The starting design is a 94-residue minibinder that rests one helix and one strand against its target, an Spx/MgsR family RNA polymerase-binding regulatory protein from Aestuariivirga sp.

Target: MTIKLYGLSKCSTCQKATGWLDEHEIKHSFSDVKDNPVTKEQVATWSKSLGGWEKMINKAGYTWRGLPPEKTANLTEAKAVALAVANPSLIRRPLIEHKDGSVTVGFSKKIQDLLA

Starting binder: GKEELEFEFEVNDKGKIILRITIIKTGTYYYVPFDLGERPGLIEEDVEDIEQSLDDIVEDLSNILSEKQLKKLIKEIKKFMKEVRRVVEENKQQ

Co-folded model of the target and the binder:
Amino acid sequence: MTIKLYGLSKCSTCQKATGWLDEHEIKHSFSDVKDNPVTKEQVATWSKSLGGWEKMINKAGYTWRGLPPEKTANLTEAKAVALAVANPSLIRRPLIEHKDGSVTVGFSKKIQDLLA
Amino acid sequence: GKEELEFEFEVNDKGKIILRITIIKTGTYYYVPFDLGERPGLIEEDVEDIEQSLDDIVEDLSNILSEKQLKKLIKEIKKFMKEVRRVVEENKQQ
Repeated sequence: MTIKLYGLSKCSTCQKATGWLDEHEIKHSFSDVKDNPVTKEQVATWSKSLGGWEKMINKAGYTWRGLPPEKTANLTEAKAVALAVANPSLIRRPLIEHKDGSVTVGFSKKIQDLLA
Repeated sequence: GKEELEFEFEVNDKGKIILRITIIKTGTYYYVPFDLGERPGLIEEDVEDIEQSLDDIVEDLSNILSEKQLKKLIKEIKKFMKEVRRVVEENKQQ
């Protein structure tokens, strides 16, 4: 059973995460979400596990600002999931599916401590 | 290419982050505002959101910049991120 990371191969945080896992000899897989499109079911499951779309989507970033205002107004969970499927760069990176089924985003010290 | 870049960045005492990268020849620009809203300051998690945004901008620009220009862009981004991290560390001590 392995840890599954999702993100973008050129993302610096994703590279830090995979490099750290390699260094610590922790088995993992990495899927680039532009090369291997995510499904609505995957993204919905991630959002639910994280506690809502706002925990999954980076609203502070470049991709969010590039979206038409009508696409980001009055988001529900379903609309947010659809938006993330269409624009996977919105998903905070790396998204990590842990061995116990829990999901986290990013690669902060807290997450590193969890995996160590 | 021969595109020249102009960099404008600010991290102010309210935690508002502005980075603007302008392609001088065309005036086309990329813009990274990060607004804390009512939060007291930058935290560790904000650093990752900002880095993610910058990685996206680098990816977009890598298609039109020369290797020399891309290296300069990455160097300026590193300077900016050093300032962001400094502010985060200062917030931990206050």

Along the binder's first helix, Glu48 meets the target's Phe107 and Ser108, Asp55 hydrogen-bonds to Ser12, and Asp49 and Asp56 pair with Arg92 and Arg93. The binder's third strand lies against the target's Ala60, Tyr62 and Arg65. Every structure and binding outcome here is a prediction, with no experiment behind it. Each step mutates the best design so far, called the parent.

## Step 1: Position 59

Binding is modelled for p.Glu59Met, which neither helps nor hurts. Methionine packs against target Lys10, which the helix's glutamate only grazed, but hydrogen bonds from binder Gln52 and Ser53 to the target backbone drop out. The parent stays.

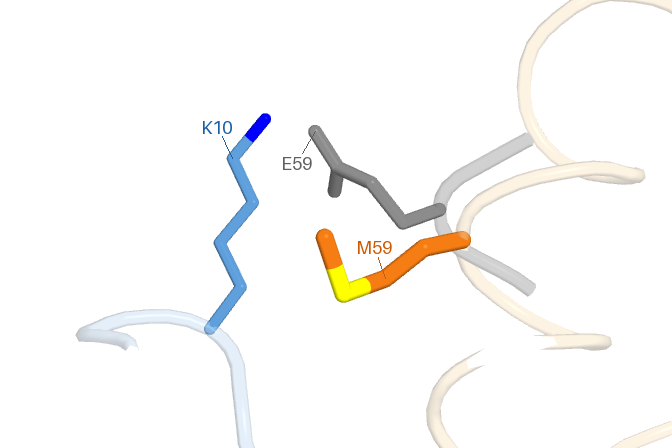
p.Glu59Met beside Lys10, with the old side chain gray, the new one orange and target residues blue. Here and below, any dashes link polar atoms that lie close in one sampled model; the text counts only contacts that most of the models share.

## Step 2: Position 31

Predicted binding after p.Tyr31Asp is essentially unchanged. This strand position trades packing on target Arg65 for a backbone hydrogen bond to it, suggesting the ring is dispensable. The mutation is not kept.

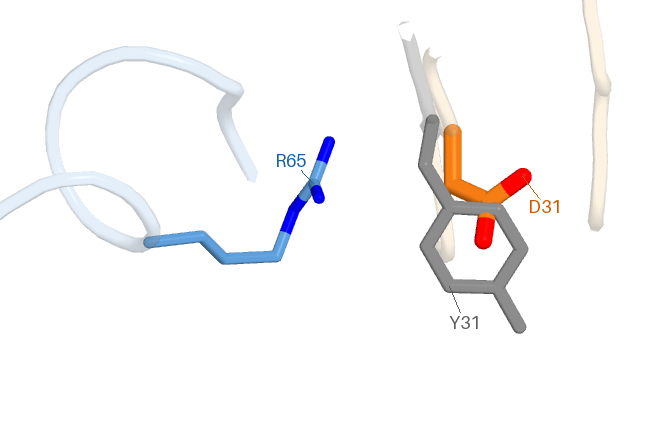
p.Tyr31Asp near target Arg65.

## Step 3: Positions 34, 55 and 86

The p.Phe34Gln + p.Asp55Glu + p.Arg86Lys variant keeps the parent's predicted strength. Gln34 gives up packing on target Ala60, while Glu55 preserves the hydrogen bonds to target Ser12. Position 86, on the second helix, has no steady contact either way. Nothing carries forward.

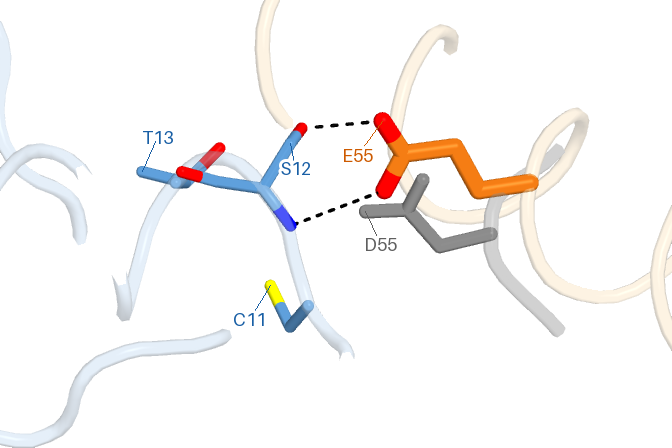
p.Asp55Glu with target Cys11, Ser12 and Thr13.

## Step 4: Position 49

Binding is modelled for p.Asp49Thr, which hurts it badly, leaving no reliable pose. The aspartate sat against target Asn58 and formed a salt bridge with Arg92. Threonine is neutral and less comfortable in a helix, and either could explain the loss. Asp49 stays.

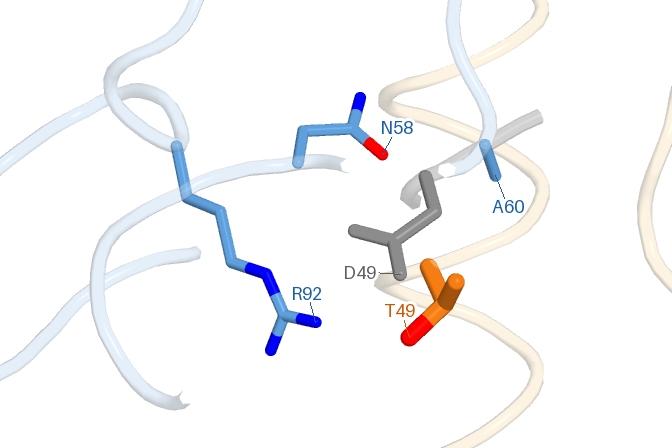
p.Asp49Thr with target Asn58, Ala60 and Arg92.

## Step 5: Positions 30 and 33

After p.Tyr30Leu + p.Pro33Glu, predicted binding is about the same. Leu30 loses the tyrosine's packing on target Tyr62, and Glu33 only brushes target Arg65, where proline packed. The contacts don't explain why this costs so little. The parent stands.

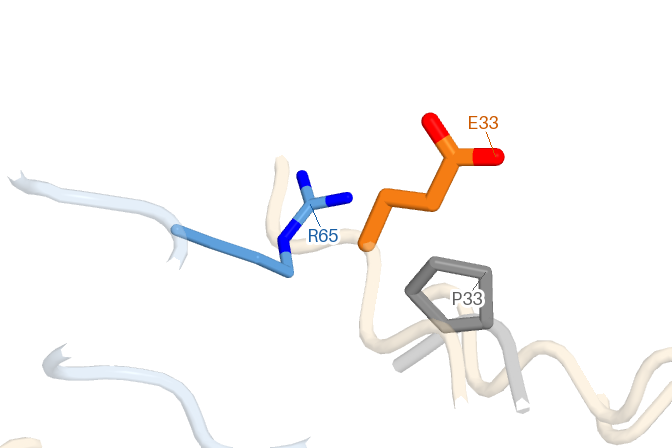
p.Pro33Glu near target Arg65, with the old binder laid onto the new pose.

## Step 6: Position 34

The p.Phe34His variant holds level with the parent in predicted strength. Histidine still packs on target Ala60, adds a backbone hydrogen bond to it and reaches Arg65. Binder Pro33, Gln52 and Ser53 lose contacts, perhaps cancelling the gain, and the mutation is dropped.

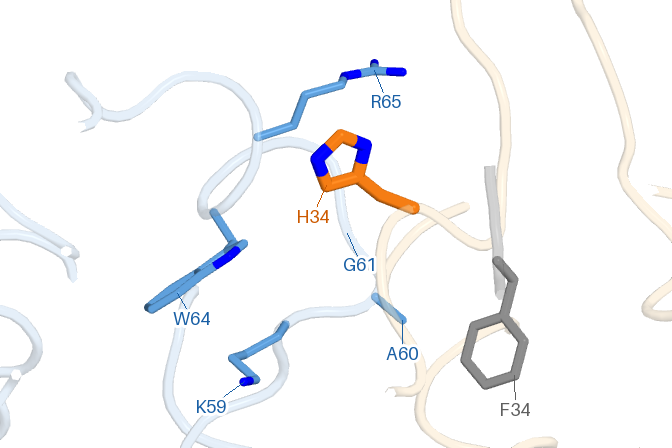
p.Phe34His with target Lys59, Ala60 and Arg65.

## Step 7: Positions 33, 55 and 60

Modelling p.Pro33Trp + p.Asp55Ile + p.Asp60Val shows a severe loss of binding. No convincing pose emerges. Hydrophobic side chains cannot replace the aspartates' hydrogen bonds to target Ser12 and Tyr62, and tryptophan adds bulk by Arg65. Any of these could be responsible, and all are discarded.

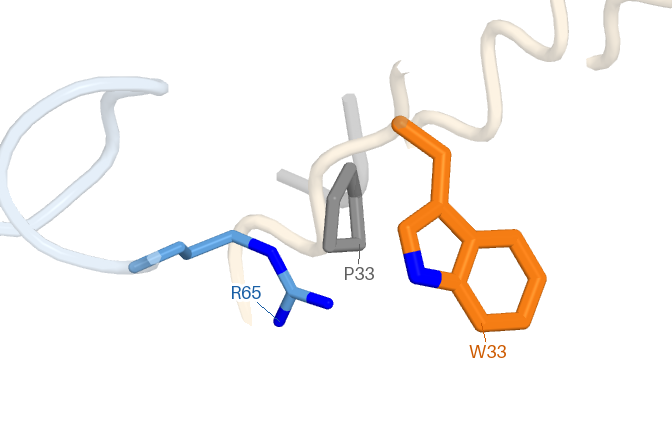
p.Pro33Trp near target Arg65, with the variant laid onto the earlier design's pose.

## Step 8: Positions 51, 56 and 59

Predicted binding after p.Glu51Gln + p.Asp56Tyr + p.Glu59Ile is sharply reduced, again without a dependable pose. The helix sheds three negative charges. The glutamates scarcely touched the target, so losing Asp56's salt bridge to target Arg93 is the likeliest cause, though it isn't isolated. The parent remains.

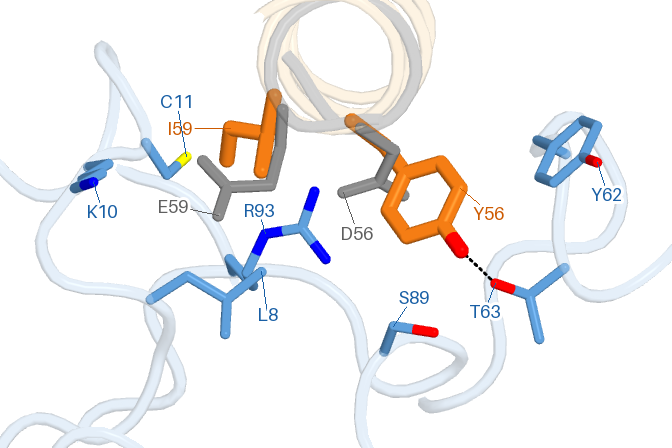
p.Asp56Tyr and p.Glu59Ile with target Lys10, Tyr62 and Arg93.

## Step 9: Positions 18, 33 and 59

The p.Ile18Arg + p.Pro33Glu + p.Glu59Met variant gains predicted strength and becomes the parent. Glu33 now forms a salt bridge with target Arg65, which proline could not, and Met59 packs on target Leu8 and Lys10. Arg18, on the second strand, makes no steady contact. Glu33 and Met59 each appeared in a neutral step earlier, so no single mutation can claim the gain.

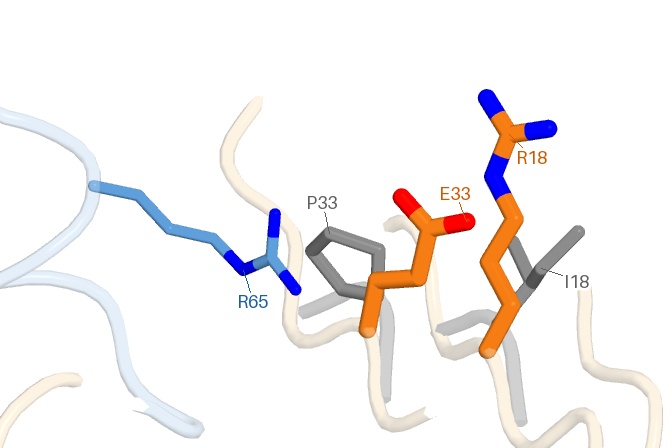
p.Pro33Glu and p.Ile18Arg, with target Arg65.

## Step 10: Positions 45 and 55

Binding is modelled for p.Glu45Gln + p.Asp55Phe, which weakens it greatly and yields no trustworthy pose. Glu45 only skimmed target Ser108, whereas Asp55 hydrogen-bonded to both the side chain and backbone of Ser12. A phenyl ring can do neither, making it the main suspect. Neither mutation is kept.

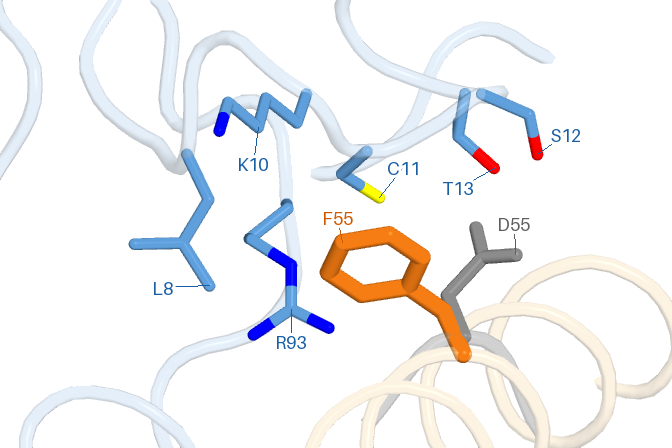
p.Asp55Phe with target Cys11, Ser12 and Thr13.

## Step 11: Position 31

After p.Tyr31Thr, predicted binding improves. Packing on target Arg65 gives way to a backbone-to-backbone hydrogen bond with target Tyr62, and neighboring binder Val32 settles on Ala60. Threonine is small and favors strands, which may let the backbones draw closer. This is the new parent.

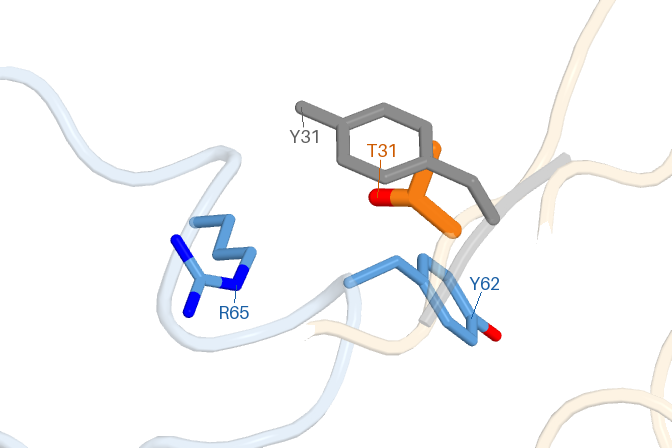
p.Tyr31Thr with target Tyr62 and Arg65.

## Step 12: Positions 31 and 44

The p.Thr31Ile + p.Glu44Asn variant loses predicted strength and is set aside. Ile31 returns to packing on target Arg65 and forfeits the backbone bond to Tyr62. On the helix, the shorter Asn44 lets go of target Ser108 and Lys109. Either loss could matter.

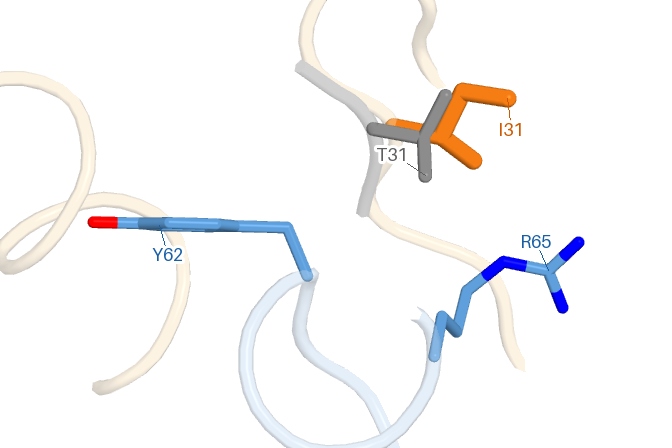
p.Thr31Ile with target Tyr62 and Arg65.

## Step 13: Position 60

Modelled alone, p.Asp60Phe hurts binding considerably. Aspartate hydrogen-bonded to target Tyr62, while phenylalanine hardly reaches it, and binder Thr31 and Val32 lose their holds too. This helix position appears to suit a polar partner for the tyrosine. Asp60 stays.

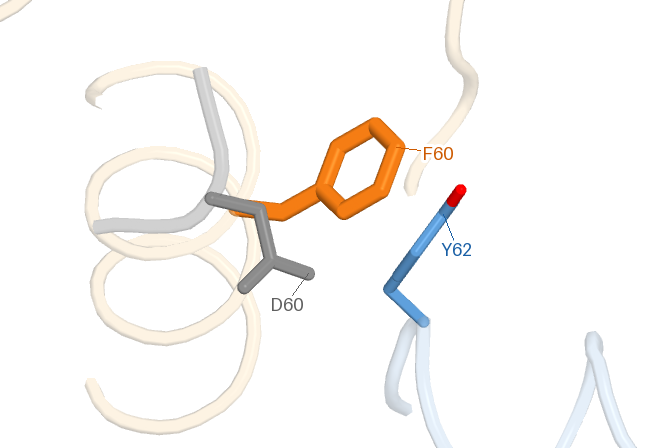
p.Asp60Phe beside target Tyr62.

## Step 14: Positions 1, 60 and 62

Predicted binding after p.Gly1Ser + p.Asp60Phe + p.Ser62Glu is much reduced. Binder Glu62 forms a salt bridge with target Lys10 where serine had no steady contact, and Ser1 stays off the interface. Phe60 again lacks the bond to target Tyr62, probably outweighing the new bridge. The parent is unchanged.

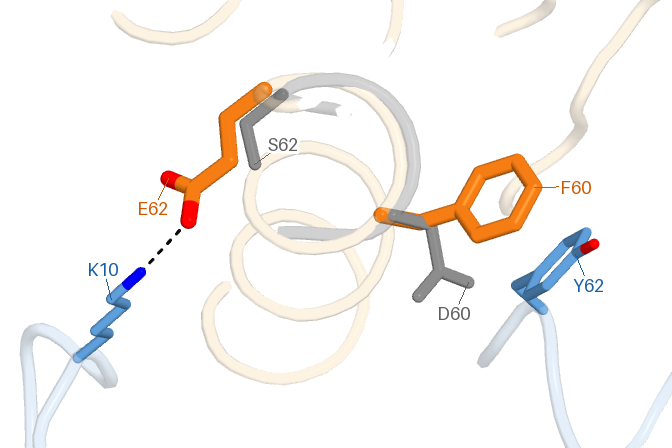
p.Ser62Glu and p.Asp60Phe with target Lys10 and Tyr62.

## Step 15: Position 30

The p.Tyr30Leu variant falls far below the parent in predicted strength and is dropped. Packing on target Tyr62 disappears, along with the backbone bonds from binder Thr31 and Glu33. Leucine was tolerated in step 5, so the ring may matter chiefly once the strand has these bonds to support.

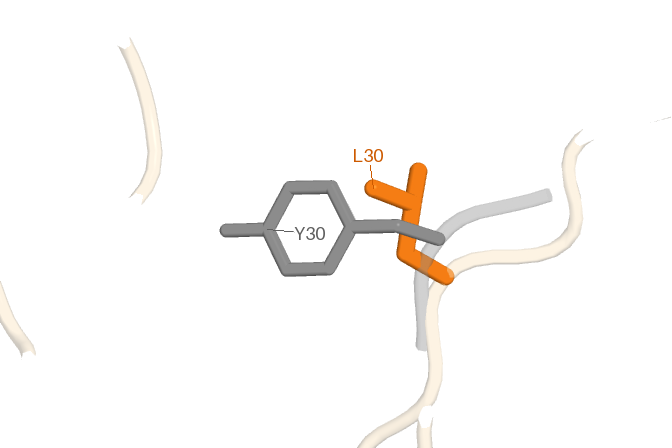
p.Tyr30Leu, with the old binder laid onto the new pose and no target residue close enough to draw.

## Step 16: Positions 60 and 93

Binding is modelled for p.Asp60Phe + p.Gln93Asn, which hurts it. Phe60 again cannot hydrogen-bond to target Tyr62, and binder Arg85 comes near the like-charged target Lys16. Asn93 makes no steady contact. The strand keeps its contacts this time, which may explain the milder loss. Neither mutation survives.

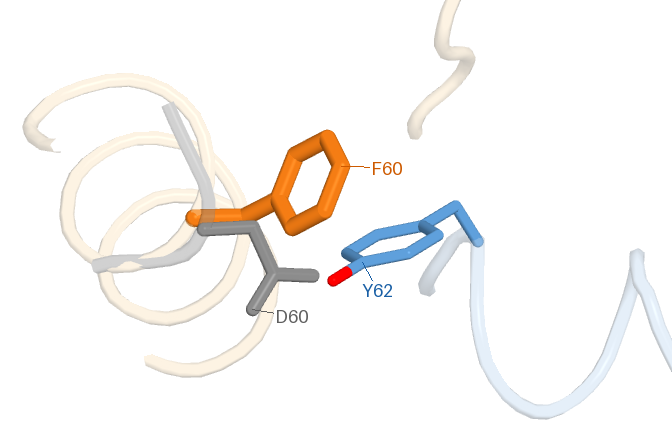
p.Asp60Phe next to target Tyr62.

## Step 17: Positions 53 and 62

After p.Ser53Ala + p.Ser62Glu, predicted binding improves, and both carry forward. Helix-friendly Ala53 exchanges hydrogen bonds with target Asn58 and Gly61 for packing on Ala60. Binder Glu62 pairs with target Lys10, now with Asp60 intact. Their separate contributions are unknown.

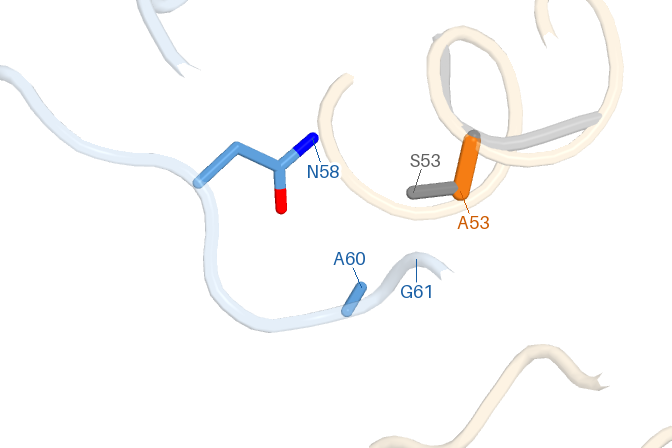
p.Ser53Ala with target Asn58, Ala60 and Gly61.

## Step 18: Positions 30 and 55

The p.Tyr30Met + p.Asp55Thr variant loses much of the parent's predicted strength. Met30 leaves target Tyr62, and the strand's backbone bonds vanish as in step 15. Thr55 touches target Cys11 but no longer bonds to Ser12. Both are plausible culprits, and neither is kept.

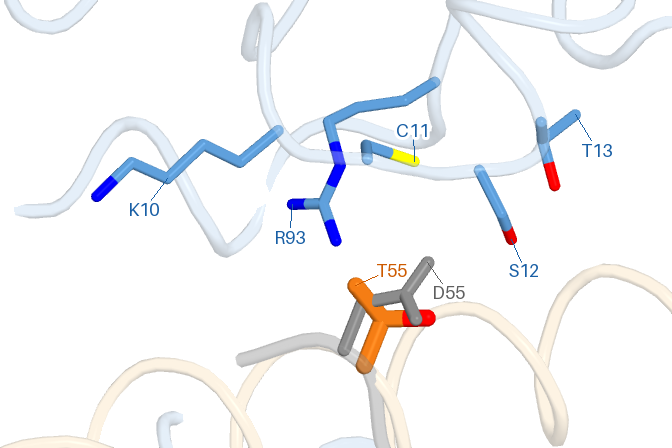
p.Asp55Thr with target Cys11, Ser12 and Thr13.

## Step 19: Positions 19 and 55

Modelling p.Leu19Val + p.Asp55Glu shows a gain in binding, and both are kept. The longer acid preserves the hydrogen bonds to target Ser12, while binder Gln52 gains packing on Cys11 and Val32 returns to Ala60. Val19, on the second strand, has no steady target contact. Glu55 was part of a neutral step earlier, so the credit remains uncertain.

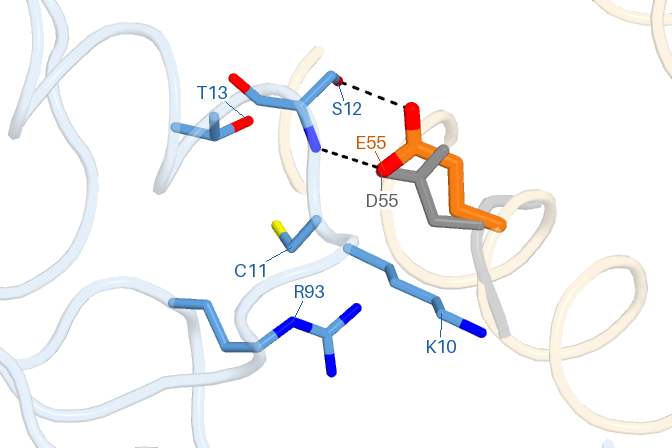
p.Asp55Glu with target Cys11, Ser12 and Thr13.

## What the target favors

The best design comes from step 19 and is predicted to bind far better than the start, with a confidently modelled interface. It carries p.Ile18Arg + p.Leu19Val + p.Tyr31Thr + p.Pro33Glu + p.Ser53Ala + p.Asp55Glu + p.Glu59Met + p.Ser62Glu.

Final binder: GKEELEFEFEVNDKGKIRVRITIIKTGTYYTVEFDLGERPGLIEEDVEDIEQALEDIVMDLENILSEKQLKKLIKEIKKFMKEVRRVVEENKQQ

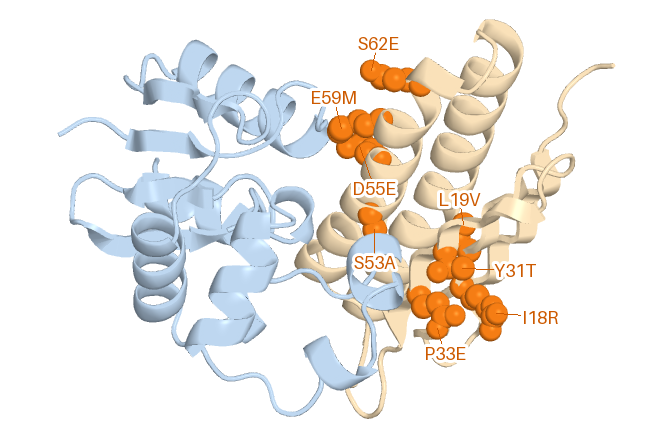
The final complex, with the target pale blue, the binder pale orange and side chains that differ from the start as orange spheres.

The predictions favor an acidic helix facing the target's basic and polar groups: Asp49 for Arg92, Asp or Glu at 55 for Ser12, Asp56 for Arg93, Asp60 for Tyr62 and Lys34, and Glu62 for Lys10. Binder Glu48 and Gln52 add hydrogen bonds to the target backbone, though neither was varied. Nonpolar side chains fit at binder 53 and 59, where alanine meets target Ala60 and methionine covers Leu8, Lys10 and Cys11.

On the strand, they favor Tyr30 packed against target Tyr62, a small Thr31 bonding backbone to backbone, and Glu33 paired with target Arg65. They argue against removing Tyr30's ring once the strand is seated, and against trading the acids at 49, 55, 56 or 60 for neutral or hydrophobic side chains, with the clearest evidence at 49 and 60, where single mutations isolate the effect.